Designing an antibody Fv against the tRNA methyltransferase TrmO

How does an antibody hold on to a surface where greasy and charged side chains lie side by side? This site, on the tRNA (N6-threonylcarbamoyladenosine(37)-N6)-methyltransferase TrmO from Desulforhopalus sp. IMCC35007, spans strands and neighboring loops that mix aromatic rings and valines with acids and lysines. A binder has to cover the nonpolar parts without leaving the polar ones short of water or partners. Nothing here comes from experiment: the structures and the effects on binding are all computed.

Target sequence: MERPQLDIIGVVHDDIKHRKDAPKNYSESRHTGVLEIYSQYTEGIRDIVAGQTIVVLFWFHKSARDVLTVYPRGDQSKGLRGVFSTRSPARPNPIAISELEVCSVEGNFLKVVGLDVLDGTPIVDIKKKID

Starting Fv: VH: QVQLVQSGAEVKKPGASVKVSCKASGYTLSDYPMSWVRQAPGQGLEWMGVIFPFGLTKYAQKLQGRVTMTTDTSTSTAYMELRSLRSDDTAVYYCARRLDPYLDVWGQGTTVTVSS VL: DIQMTQSPSSLSASVGDRVTITCRASEDIDDNASWYQQKPGKAPKLLIYAADNLHTGVPSRFSGSGSGTDFTLTISSLQPEDFATYYCQQDEGYSTFGQGTKLEIK

Here is the predicted structure of the unmutated complex.
């Protein structure tokens, strides 16, 4: 089987420059920012409107990819956990997930609330939120 | 036809400010980021910054604190203001529409001369 | 900041020659490289976007290649009107240009 390749469909623009400035997770975040979706994918966002919550998948290209266990949140007192039972970015495919509220749409740009990722983070997918 | 038309040449003294306008036609200004690029005499292109939809800006580190980029959607015009001018700010200033991180339409350029 | 190192800085060639200009990014930029042509007294003009896509109206003798950190602009058969300065650019929100390559006709 051929190795799958992801297409980067867009990029995050926000004011979070360093990991220390980021919210701990999206459920705590009130940060606004802009999702740029590249123009070749315009039809894919045609039905996204203000007021929706969208599920966005990011690529953390600088995370370690040869790790299968981590201490949750770096807390060694919790013991090692398998990465697939965590939200750690250190994992074989460093795909991150956030639920973001859409504030407005202009062209191929989505203004969103709830960002917890660094400026310049690649976007690999957007999905409908399912309850 | 997408077109960007810039304001005319300016002569300024050190310490002054300059505000260059860039009027867009043939498309909706607020749907695309606008980048600003300058070129000193005999030198290469220098990226200055970009204004995204919703007013988010990113500026070159060396210009941070001296530059402000804005848009006025009612007049379809982008603006770049550079403050505290120095002689090495003498350049041609371009606006350019950013499409899928490349600059597909450029203004004609605005010459700014800073002389004591 | 991602630096774009362009080479050569200048190049002399004859009409009909194959010309190659290279650009190296200081970090992996995937295919987010573009190429511009600038003639004296004129604004730059987009030639190539996303590393290897020809912009509308650009002659087919121009081509781009590369991904990651190494990118190439090629002119397969140089014409008199190709006498210009060429720039590469990366843009991942913050952007930088290469230093430029001045192409002169012998």
């Amino acid at each position: 089987m051929e190795r799958p390749q992801l297409d980067i469909i867009g990029v995050v623009h926000d004011d979070i420059k360093h990991r220390k400035d980021a919210p701990k997770n999206y459920s705590e975040s009130r940060h606004t920012g802009v999702l740029e979706i590249y123009s070749q994918y315009t039809e894919g966002i045609r039905d996204i409107v203000a007021g929706q919550t969208i599920v966005v998948l990011f690529w953390f290209h600088k995370s370690a990819r040869d790790v299968l266990t981590v201490y949750p949140r770096g807390d060694q007192s919790k013991g090692l956990r398998g990465v697939f039972s965590t939200r750690s970015p250190a994992r074989p495919n460093p795909i991150a997930i956030s639920e973001l509220e859409v504030c407005s749409v202009e062209g191929n740009f989505l203004k969103v609330v709830g960002l917890d990722v660094l400026d310049g983070t690649p976007i690999v997918d957007i999905k409908k939120k399912i309850d | 036809q997408v077109q960007l038309v810039q304001s005319g040449a300016e002569v300024k003294k050190p310490g002054a400010s300059v505000k260059v306008s860039c009027k867009a036609s043939g498309y909706t200004l607020s749907d695309y980021p606008m980048s600003w690029v300058r070129q000193a005499p005999g030198q290469g292109l220098e990226w200055m910054g970009v204004i995204f939809p919703f007013g988010l800006t990113k500026y070159a580190q060396k210009l941070q604190g001296r530059v402000t980029m804005t848009t006025d959607t009612s007049t379809s015009t982008a603006y770049m203001e550079l403050r505290s001018l120095r002689s090495d700010d003498t350049a041609v200033y371009y606006c350019a529409r950013r499409l899928d991180p490349y600059l597909d339409v450029w203004g004609q350029g605005t010459t700014v001369t800073v002389s004591s | 900041d991602i630096q774009m190192t362009q080479s050569p800085s200048s190049l002399s060639a004859s009409v009909g020659d194959r010309v190659t200009i290279t650009c190296r990014a200081s970090e992996d930029i995937d295919d987010n490289a573009s190429w511009y042509q600038q003639k004296p007294g004129k604004a730059p003009k987009l030639l190539i976007y996303a590393a290897d896509n020809l912009h509308t109206g650009v002659p087919s003798r121009f081509s781009g290649s590369g991904s990651g950190t190494d990118f190439t602009l090629t002119i397969s058969s140089l014409q008199p009107e190709d006498f210009a300065t060429y720039y590469c650019q990366q843009d991942e929100g913050y952007s930088t240009f290469g230093q430029g390559t001045k192409l002169e006709i012998k």

Numbering runs sequentially along each chain and follows no antibody scheme. Each mutant is made from, and compared with, the best design so far, called the baseline. At first this is the starting Fv.

What happens when heavy-chain K58->L puts a nonpolar side chain in place of a lysine in CDR-H2?

Prediction: binding is much weaker. The lysine lies against target H13, hydrogen-bonds to it and forms a salt bridge with target D119. Leucine can supply neither polar interaction, which probably explains the loss. The mutant cannot be placed reliably on the target, so its own contacts are unknown. The baseline keeps K58.

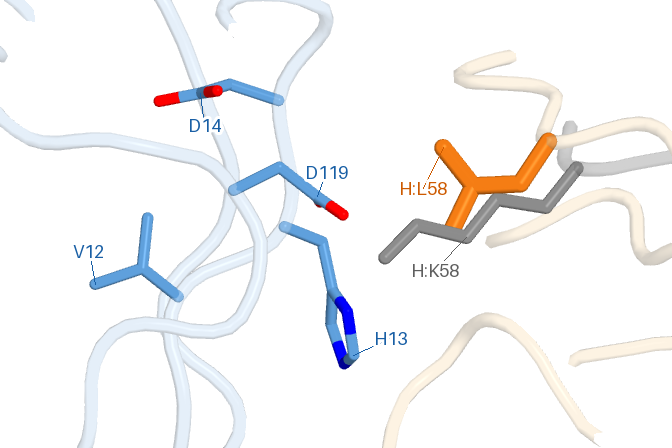
Heavy-chain K58->L near target H13 and D119, with the old side chain in gray, the new one in orange and target residues in blue. Only one of the repeated predictions is pictured each time, with dashes for its possible hydrogen bonds; the text goes by what most predictions agree on, which may be fewer bonds.

In the same loop, how does heavy-chain F54->E fare?

Prediction: affinity drops sharply. The phenylalanine ring covers target S104, V105, E106, F109 and K111, and without it the modelled complex has no dependable arrangement. Glutamate might in principle pair with K111, but it gives up a broad nonpolar face and brings negative charge toward E106. The loss of that face is a likely cause, and F54 stays.

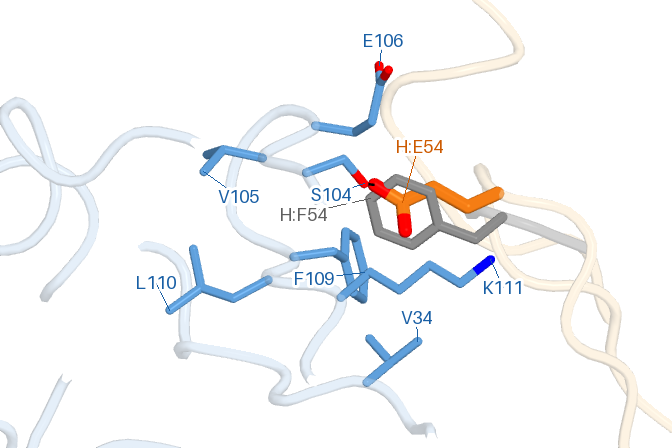
Heavy-chain F54->E beside target S104, V105, E106, F109 and K111.

Does heavy-chain L99->I, an exchange of isomers in CDR-H3, make a difference?

Prediction: binding is stronger. The leucine only grazes target S39, and the isoleucine has no consistent contact with the target, so the contacts do not explain the gain. Isoleucine branches closer to the backbone and may favor a useful loop shape, but that is conjecture. I99 enters the baseline.

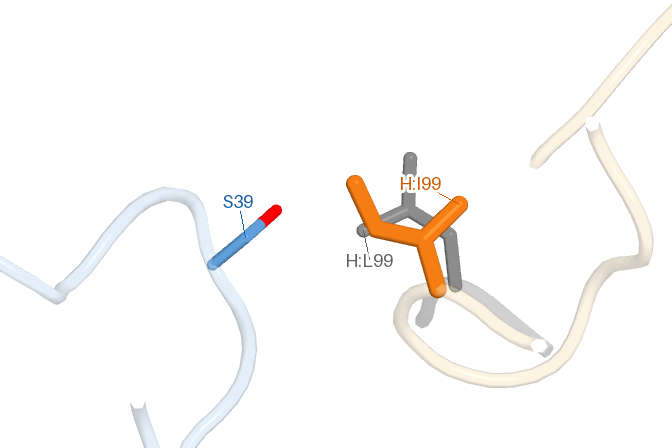
Heavy-chain L99->I near target S39.

What does light-chain Y94->D do in CDR-L3, opposite a target lysine?

Prediction: affinity is lower. The tyrosine hydrogen-bonds to target K17. An aspartate could offer that lysine a salt bridge, yet in the model it makes no lasting contact with the target. It is probably too short, and a complementary charge is of little use out of reach. Y94 is retained.

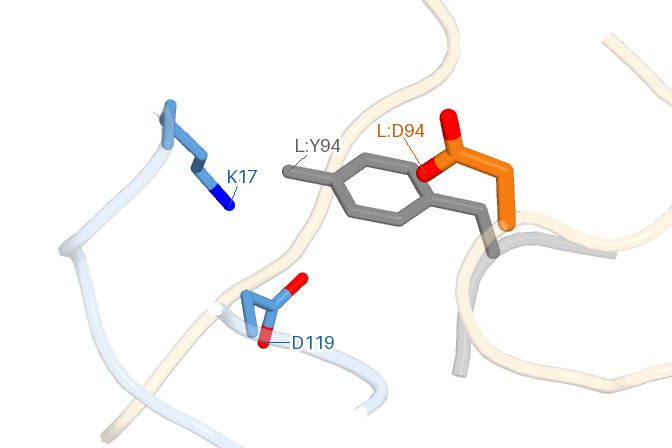
Light-chain Y94->D with target K17 and D119.

How does the complex respond to heavy-chain D31->H in CDR-H1?

Prediction: this mutant binds more strongly. The aspartate touches target G107 and hydrogen-bonds to its backbone, but it also sits close to the like charge of target E106. Histidine gives up the hydrogen bond and rests against both E106 and G107. Relief of repulsion, together with the added contact, seems to outweigh the lost bond. The baseline now carries heavy-chain D31->H/L99->I.

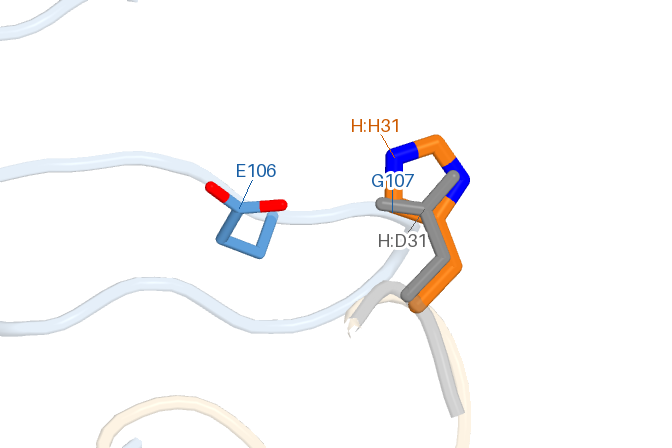
Heavy-chain D31->H beside target E106 and G107.

What follows from heavy-chain P53->L, which puts a larger side chain in CDR-H2?

Prediction: binding is far weaker. Proline contacts target F109, and leucine reaches both F109 and E106. Nearby, however, heavy-chain S30 loses its hydrogen bond to E106 and heavy-chain H31 loses contact with target G107. The added bulk appears to disturb CDR-H1, and removing the proline ring may also loosen CDR-H2. A residue can gain contact at its neighbors' expense. P53 remains.

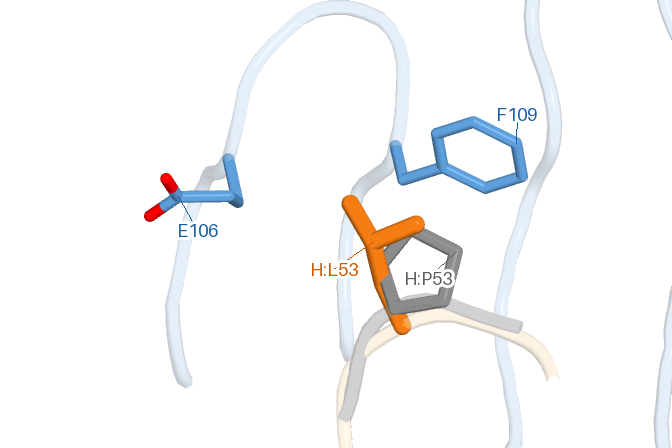
Heavy-chain P53->L with target E106 and F109.

And what of a small side chain at that position, heavy-chain P53->A?

Prediction: affinity is lower, though the loss is smaller than with leucine. Alanine still touches target F109, so no contact partner is lost. Since both a larger and a smaller residue fall short, proline's compact shape and its restraint on the backbone probably matter in themselves. The baseline is unchanged.

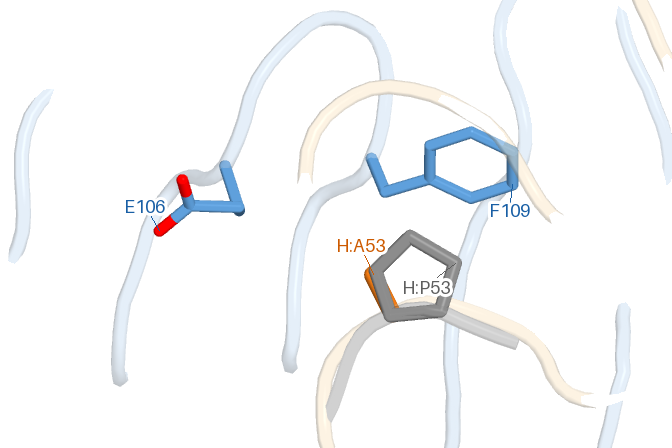
Heavy-chain P53->A with target E106 and F109.

Does it matter if heavy-chain S30->N trades a hydroxyl for an amide in CDR-H1?

Prediction: binding is about the same. Serine hydrogen-bonds to target E106, and so does asparagine. Either small donor apparently satisfies the carboxylate. With nothing gained, the baseline keeps S30.

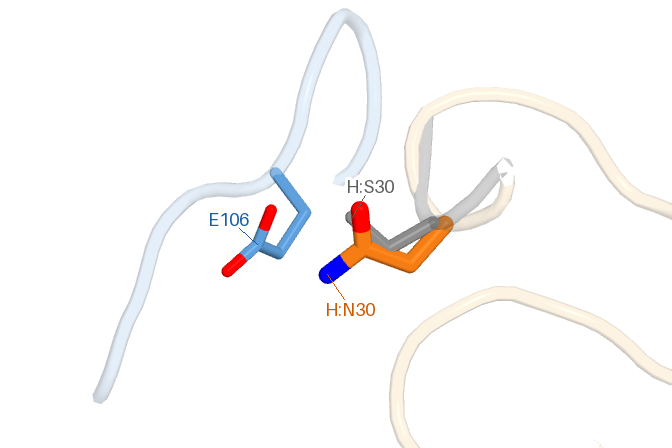
Heavy-chain S30->N beside target E106.

Heavy-chain D100, in CDR-H3, lies near the acidic target E36. What is the effect of D100->L?

Prediction: affinity is much lower. Despite the nearby like charge, the aspartate fits against target Y38 and S39 and hydrogen-bonds to both the backbone and the side chain of S39. Leucine keeps only the contact with Y38. In contrast to heavy-chain position 31, the bonds this acid makes seem to be worth far more than the repulsion costs. D100 stays.

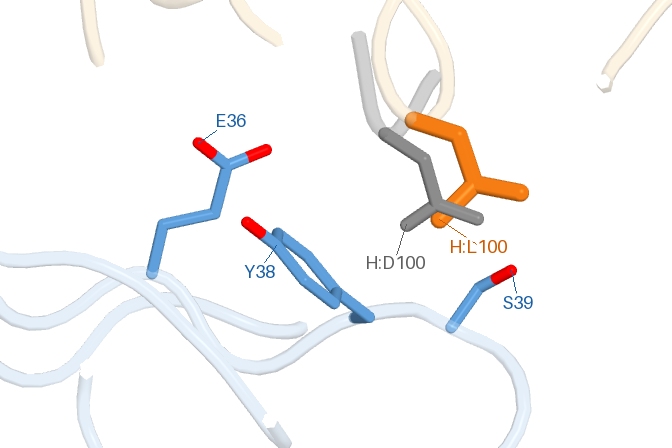
Heavy-chain D100->L among target E36, Y38 and S39.

What comes of shortening an acid in CDR-L1 with light-chain E27->D?

Prediction: affinity is essentially unchanged. In this comparison both glutamate and aspartate form a salt bridge with target K62, so the length of the acid seems to matter little. Light-chain Y94 also comes to lean on target K17, with no evident benefit. The substitution is not carried forward.

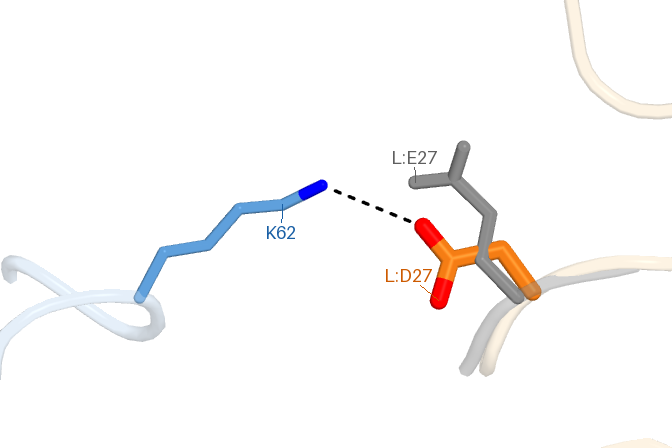
Light-chain E27->D with target K62.

Returning to CDR-H1, how does heavy-chain H31->P compare with the baseline?

Prediction: binding is weaker. Proline touches target E106 and G107 just as histidine does. The mutant even adds contacts, from heavy-chain P53 to target E106 and from light-chain Y94 to target K17, so the contacts do not account for the decline. Proline may strain this loop, or histidine's polar ring may be a better neighbor for E106. Avoiding negative charge is evidently not the whole story here, and H31 is kept.

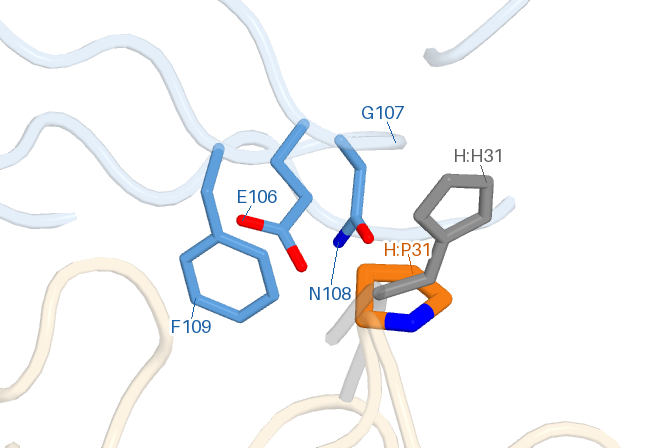
Heavy-chain H31->P near target E106, G107, N108 and F109.

What happens with heavy-chain F54->L, which is nonpolar but has no ring?

Prediction: there is a large fall in affinity. In the current baseline, phenylalanine spans target V34, S104, V105, E106, F109, L110 and K111. Leucine misses V34 and V105, and heavy-chain D100 loses its close fit against target S39. New contacts do not compensate: heavy-chain H31 hydrogen-bonds to E106, heavy-chain P53 touches E106 and light-chain Y94 rests on K17. Together with the glutamate mutant, this suggests a need for the size and flat shape of an aromatic ring. F54 is retained.

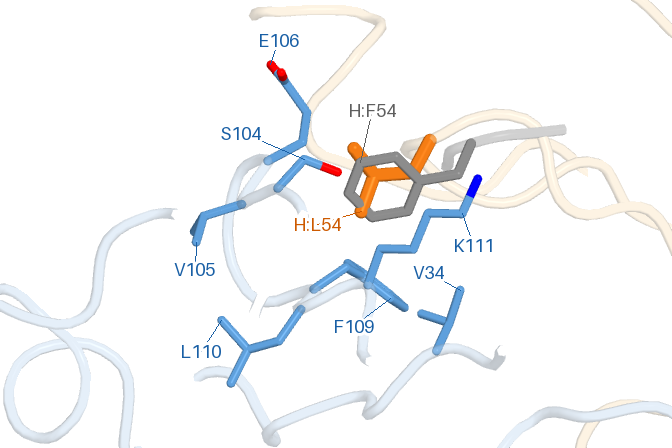
Heavy-chain F54->L amid target V34, S104, V105, E106, F109, L110 and K111.

CDR-H2 has another phenylalanine. What is the outcome of heavy-chain F52->S?

Prediction: binding weakens greatly. F52 lies against the rings of target H13 and F109. Serine is small and polar and would likely leave that space unfilled. The mutant's position on the target is too uncertain to assign contacts, and the baseline keeps F52.

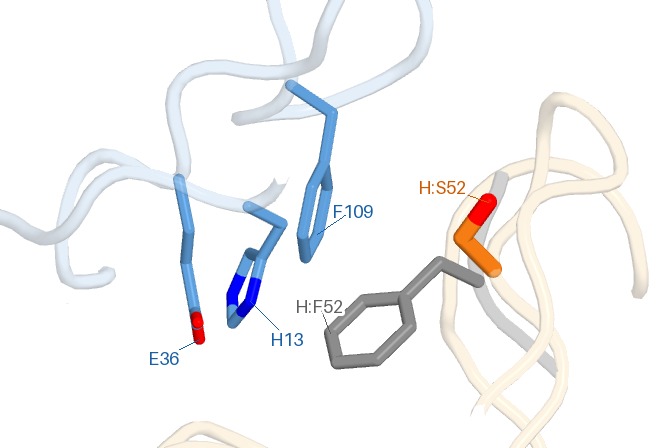
Heavy-chain F52->S, laid onto the earlier design's pose, with target H13, E36 and F109.

How does threonine do in the same place, as heavy-chain F52->T?

Prediction: affinity is lower, but less severely than with serine. Threonine just brushes target H13 and no longer reaches F109, and heavy-chain K58 stops lying closely against H13. Its extra methyl group may recover a little of the packing that serine lacks. Both results point to a large ring as the better filler, so F52 stays.

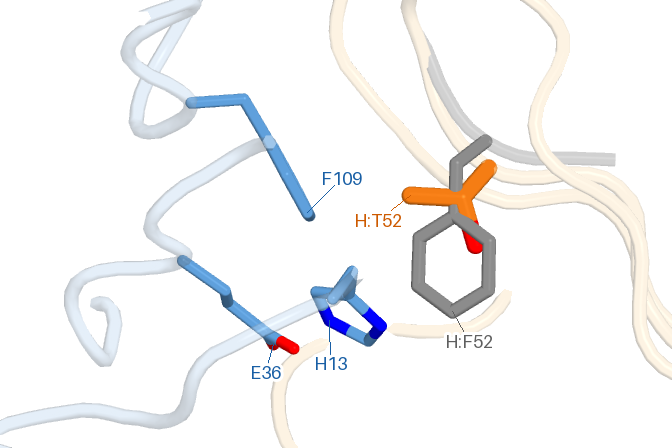
Heavy-chain F52->T with target H13, E36 and F109.

What does heavy-chain P101->H bring about in CDR-H3?

Prediction: affinity is higher. The proline has no persistent contact with the target, whereas histidine settles against target Y38. Contact between the two rings plausibly adds to the interface, although a freer backbone could also contribute. Unlike heavy-chain P53, this proline can be replaced to advantage. The baseline becomes heavy-chain D31->H/L99->I/P101->H.

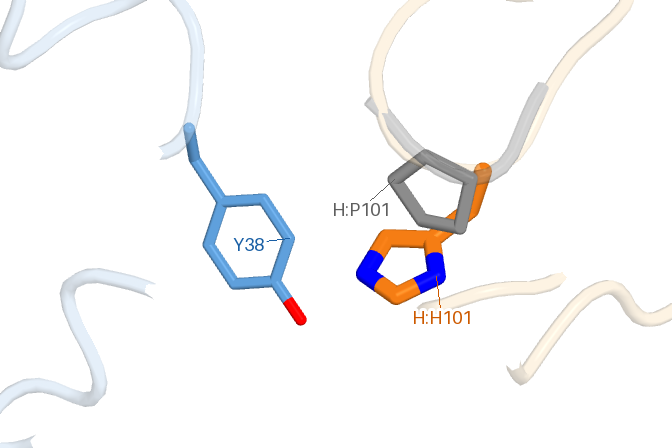
Heavy-chain P101->H beside target Y38.

What is the result of placing an acid in CDR-H2 with heavy-chain L56->E?

Prediction: the mutant binds more weakly. Leucine covers target H13 and V34, while glutamate keeps only a glancing contact with V34. In addition, heavy-chain K58 now sits near the like charge of target K17. A carboxylate is probably a poor cover for this largely nonpolar spot. L56 remains in the baseline.

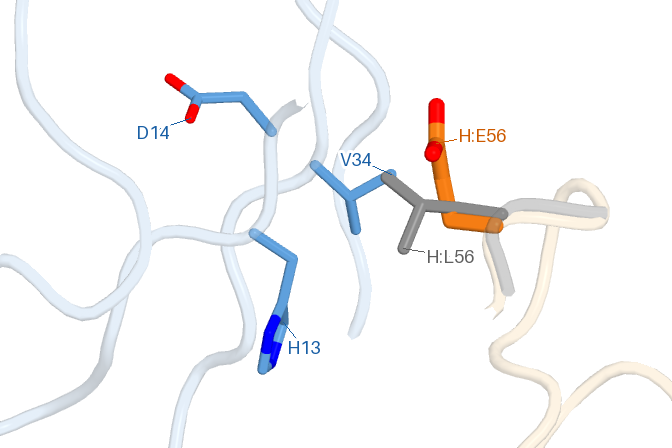
Heavy-chain L56->E near target H13, D14 and V34.

How does heavy-chain P33->A in CDR-H1 affect the complex?

Prediction: binding shows no clear change. Proline rests against target F109, and alanine makes only marginal contact with it. This contact seems to contribute little, perhaps because heavy-chain F52, P53 and F54 also surround F109. The substitution is not adopted.

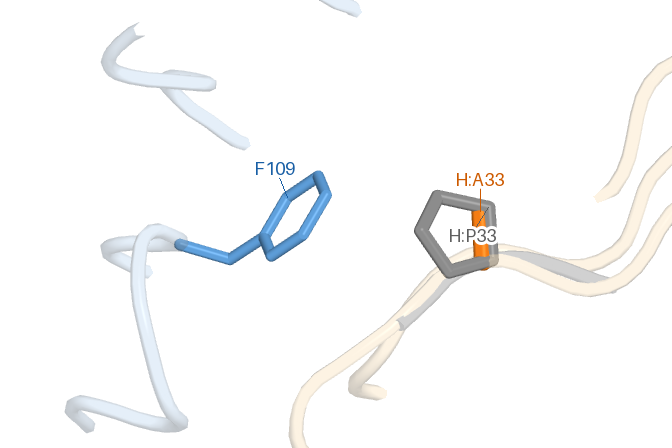
Heavy-chain P33->A beside target F109.

The best design overall is heavy-chain D31->H/L99->I/P101->H, with the light chain unchanged. Its predicted binding is much stronger than that of the starting Fv, and its interface is modelled with confidence.

Final Fv: VH: QVQLVQSGAEVKKPGASVKVSCKASGYTLSHYPMSWVRQAPGQGLEWMGVIFPFGLTKYAQKLQGRVTMTTDTSTSTAYMELRSLRSDDTAVYYCARRIDHYLDVWGQGTTVTVSS VL: DIQMTQSPSSLSASVGDRVTITCRASEDIDDNASWYQQKPGKAPKLLIYAADNLHTGVPSRFSGSGSGTDFTLTISSLQPEDFATYYCQQDEGYSTFGQGTKLEIK

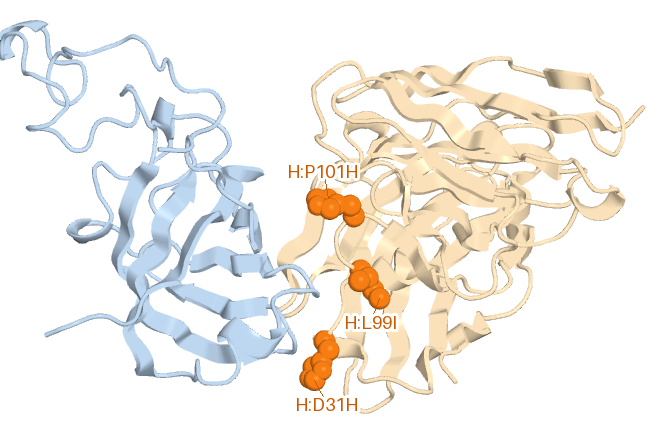
The whole final complex, with the target in pale blue, the binder in pale orange and the side chains that differ from the start as orange spheres.

What, then, does this target want from a binder? The predictions favor a nonpolar core in heavy-chain CDR-H2: an aromatic ring at 54 over target V34, S104 to E106 and F109 to K111, another at 52 against target H13 and F109, proline at 53 and leucine at 56. Around that core they favor polar groups that reach their partners: heavy-chain K58 for target H13 and D119, heavy-chain D100 for target S39, and light-chain Y94 for target K17. Heavy-chain R98 also pairs with target E36, though no mutant tests it.

The predicted gains come from the heavy chain's other loops, with histidine at 31 beside target E106, histidine at 101 against target Y38 and, for unclear reasons, isoleucine at 99. Heavy-chain positions 30 and 33 and light-chain position 27 tolerate the modest substitutions tried. The predictions disfavor shrinking either CDR-H2 phenylalanine, replacing heavy-chain P53, putting proline at heavy-chain 31, and placing acids at heavy-chain 31, 54 or 56 or light-chain 94. They also disfavor trading a well-bonded charged residue for a nonpolar one, even when it sits near a like charge.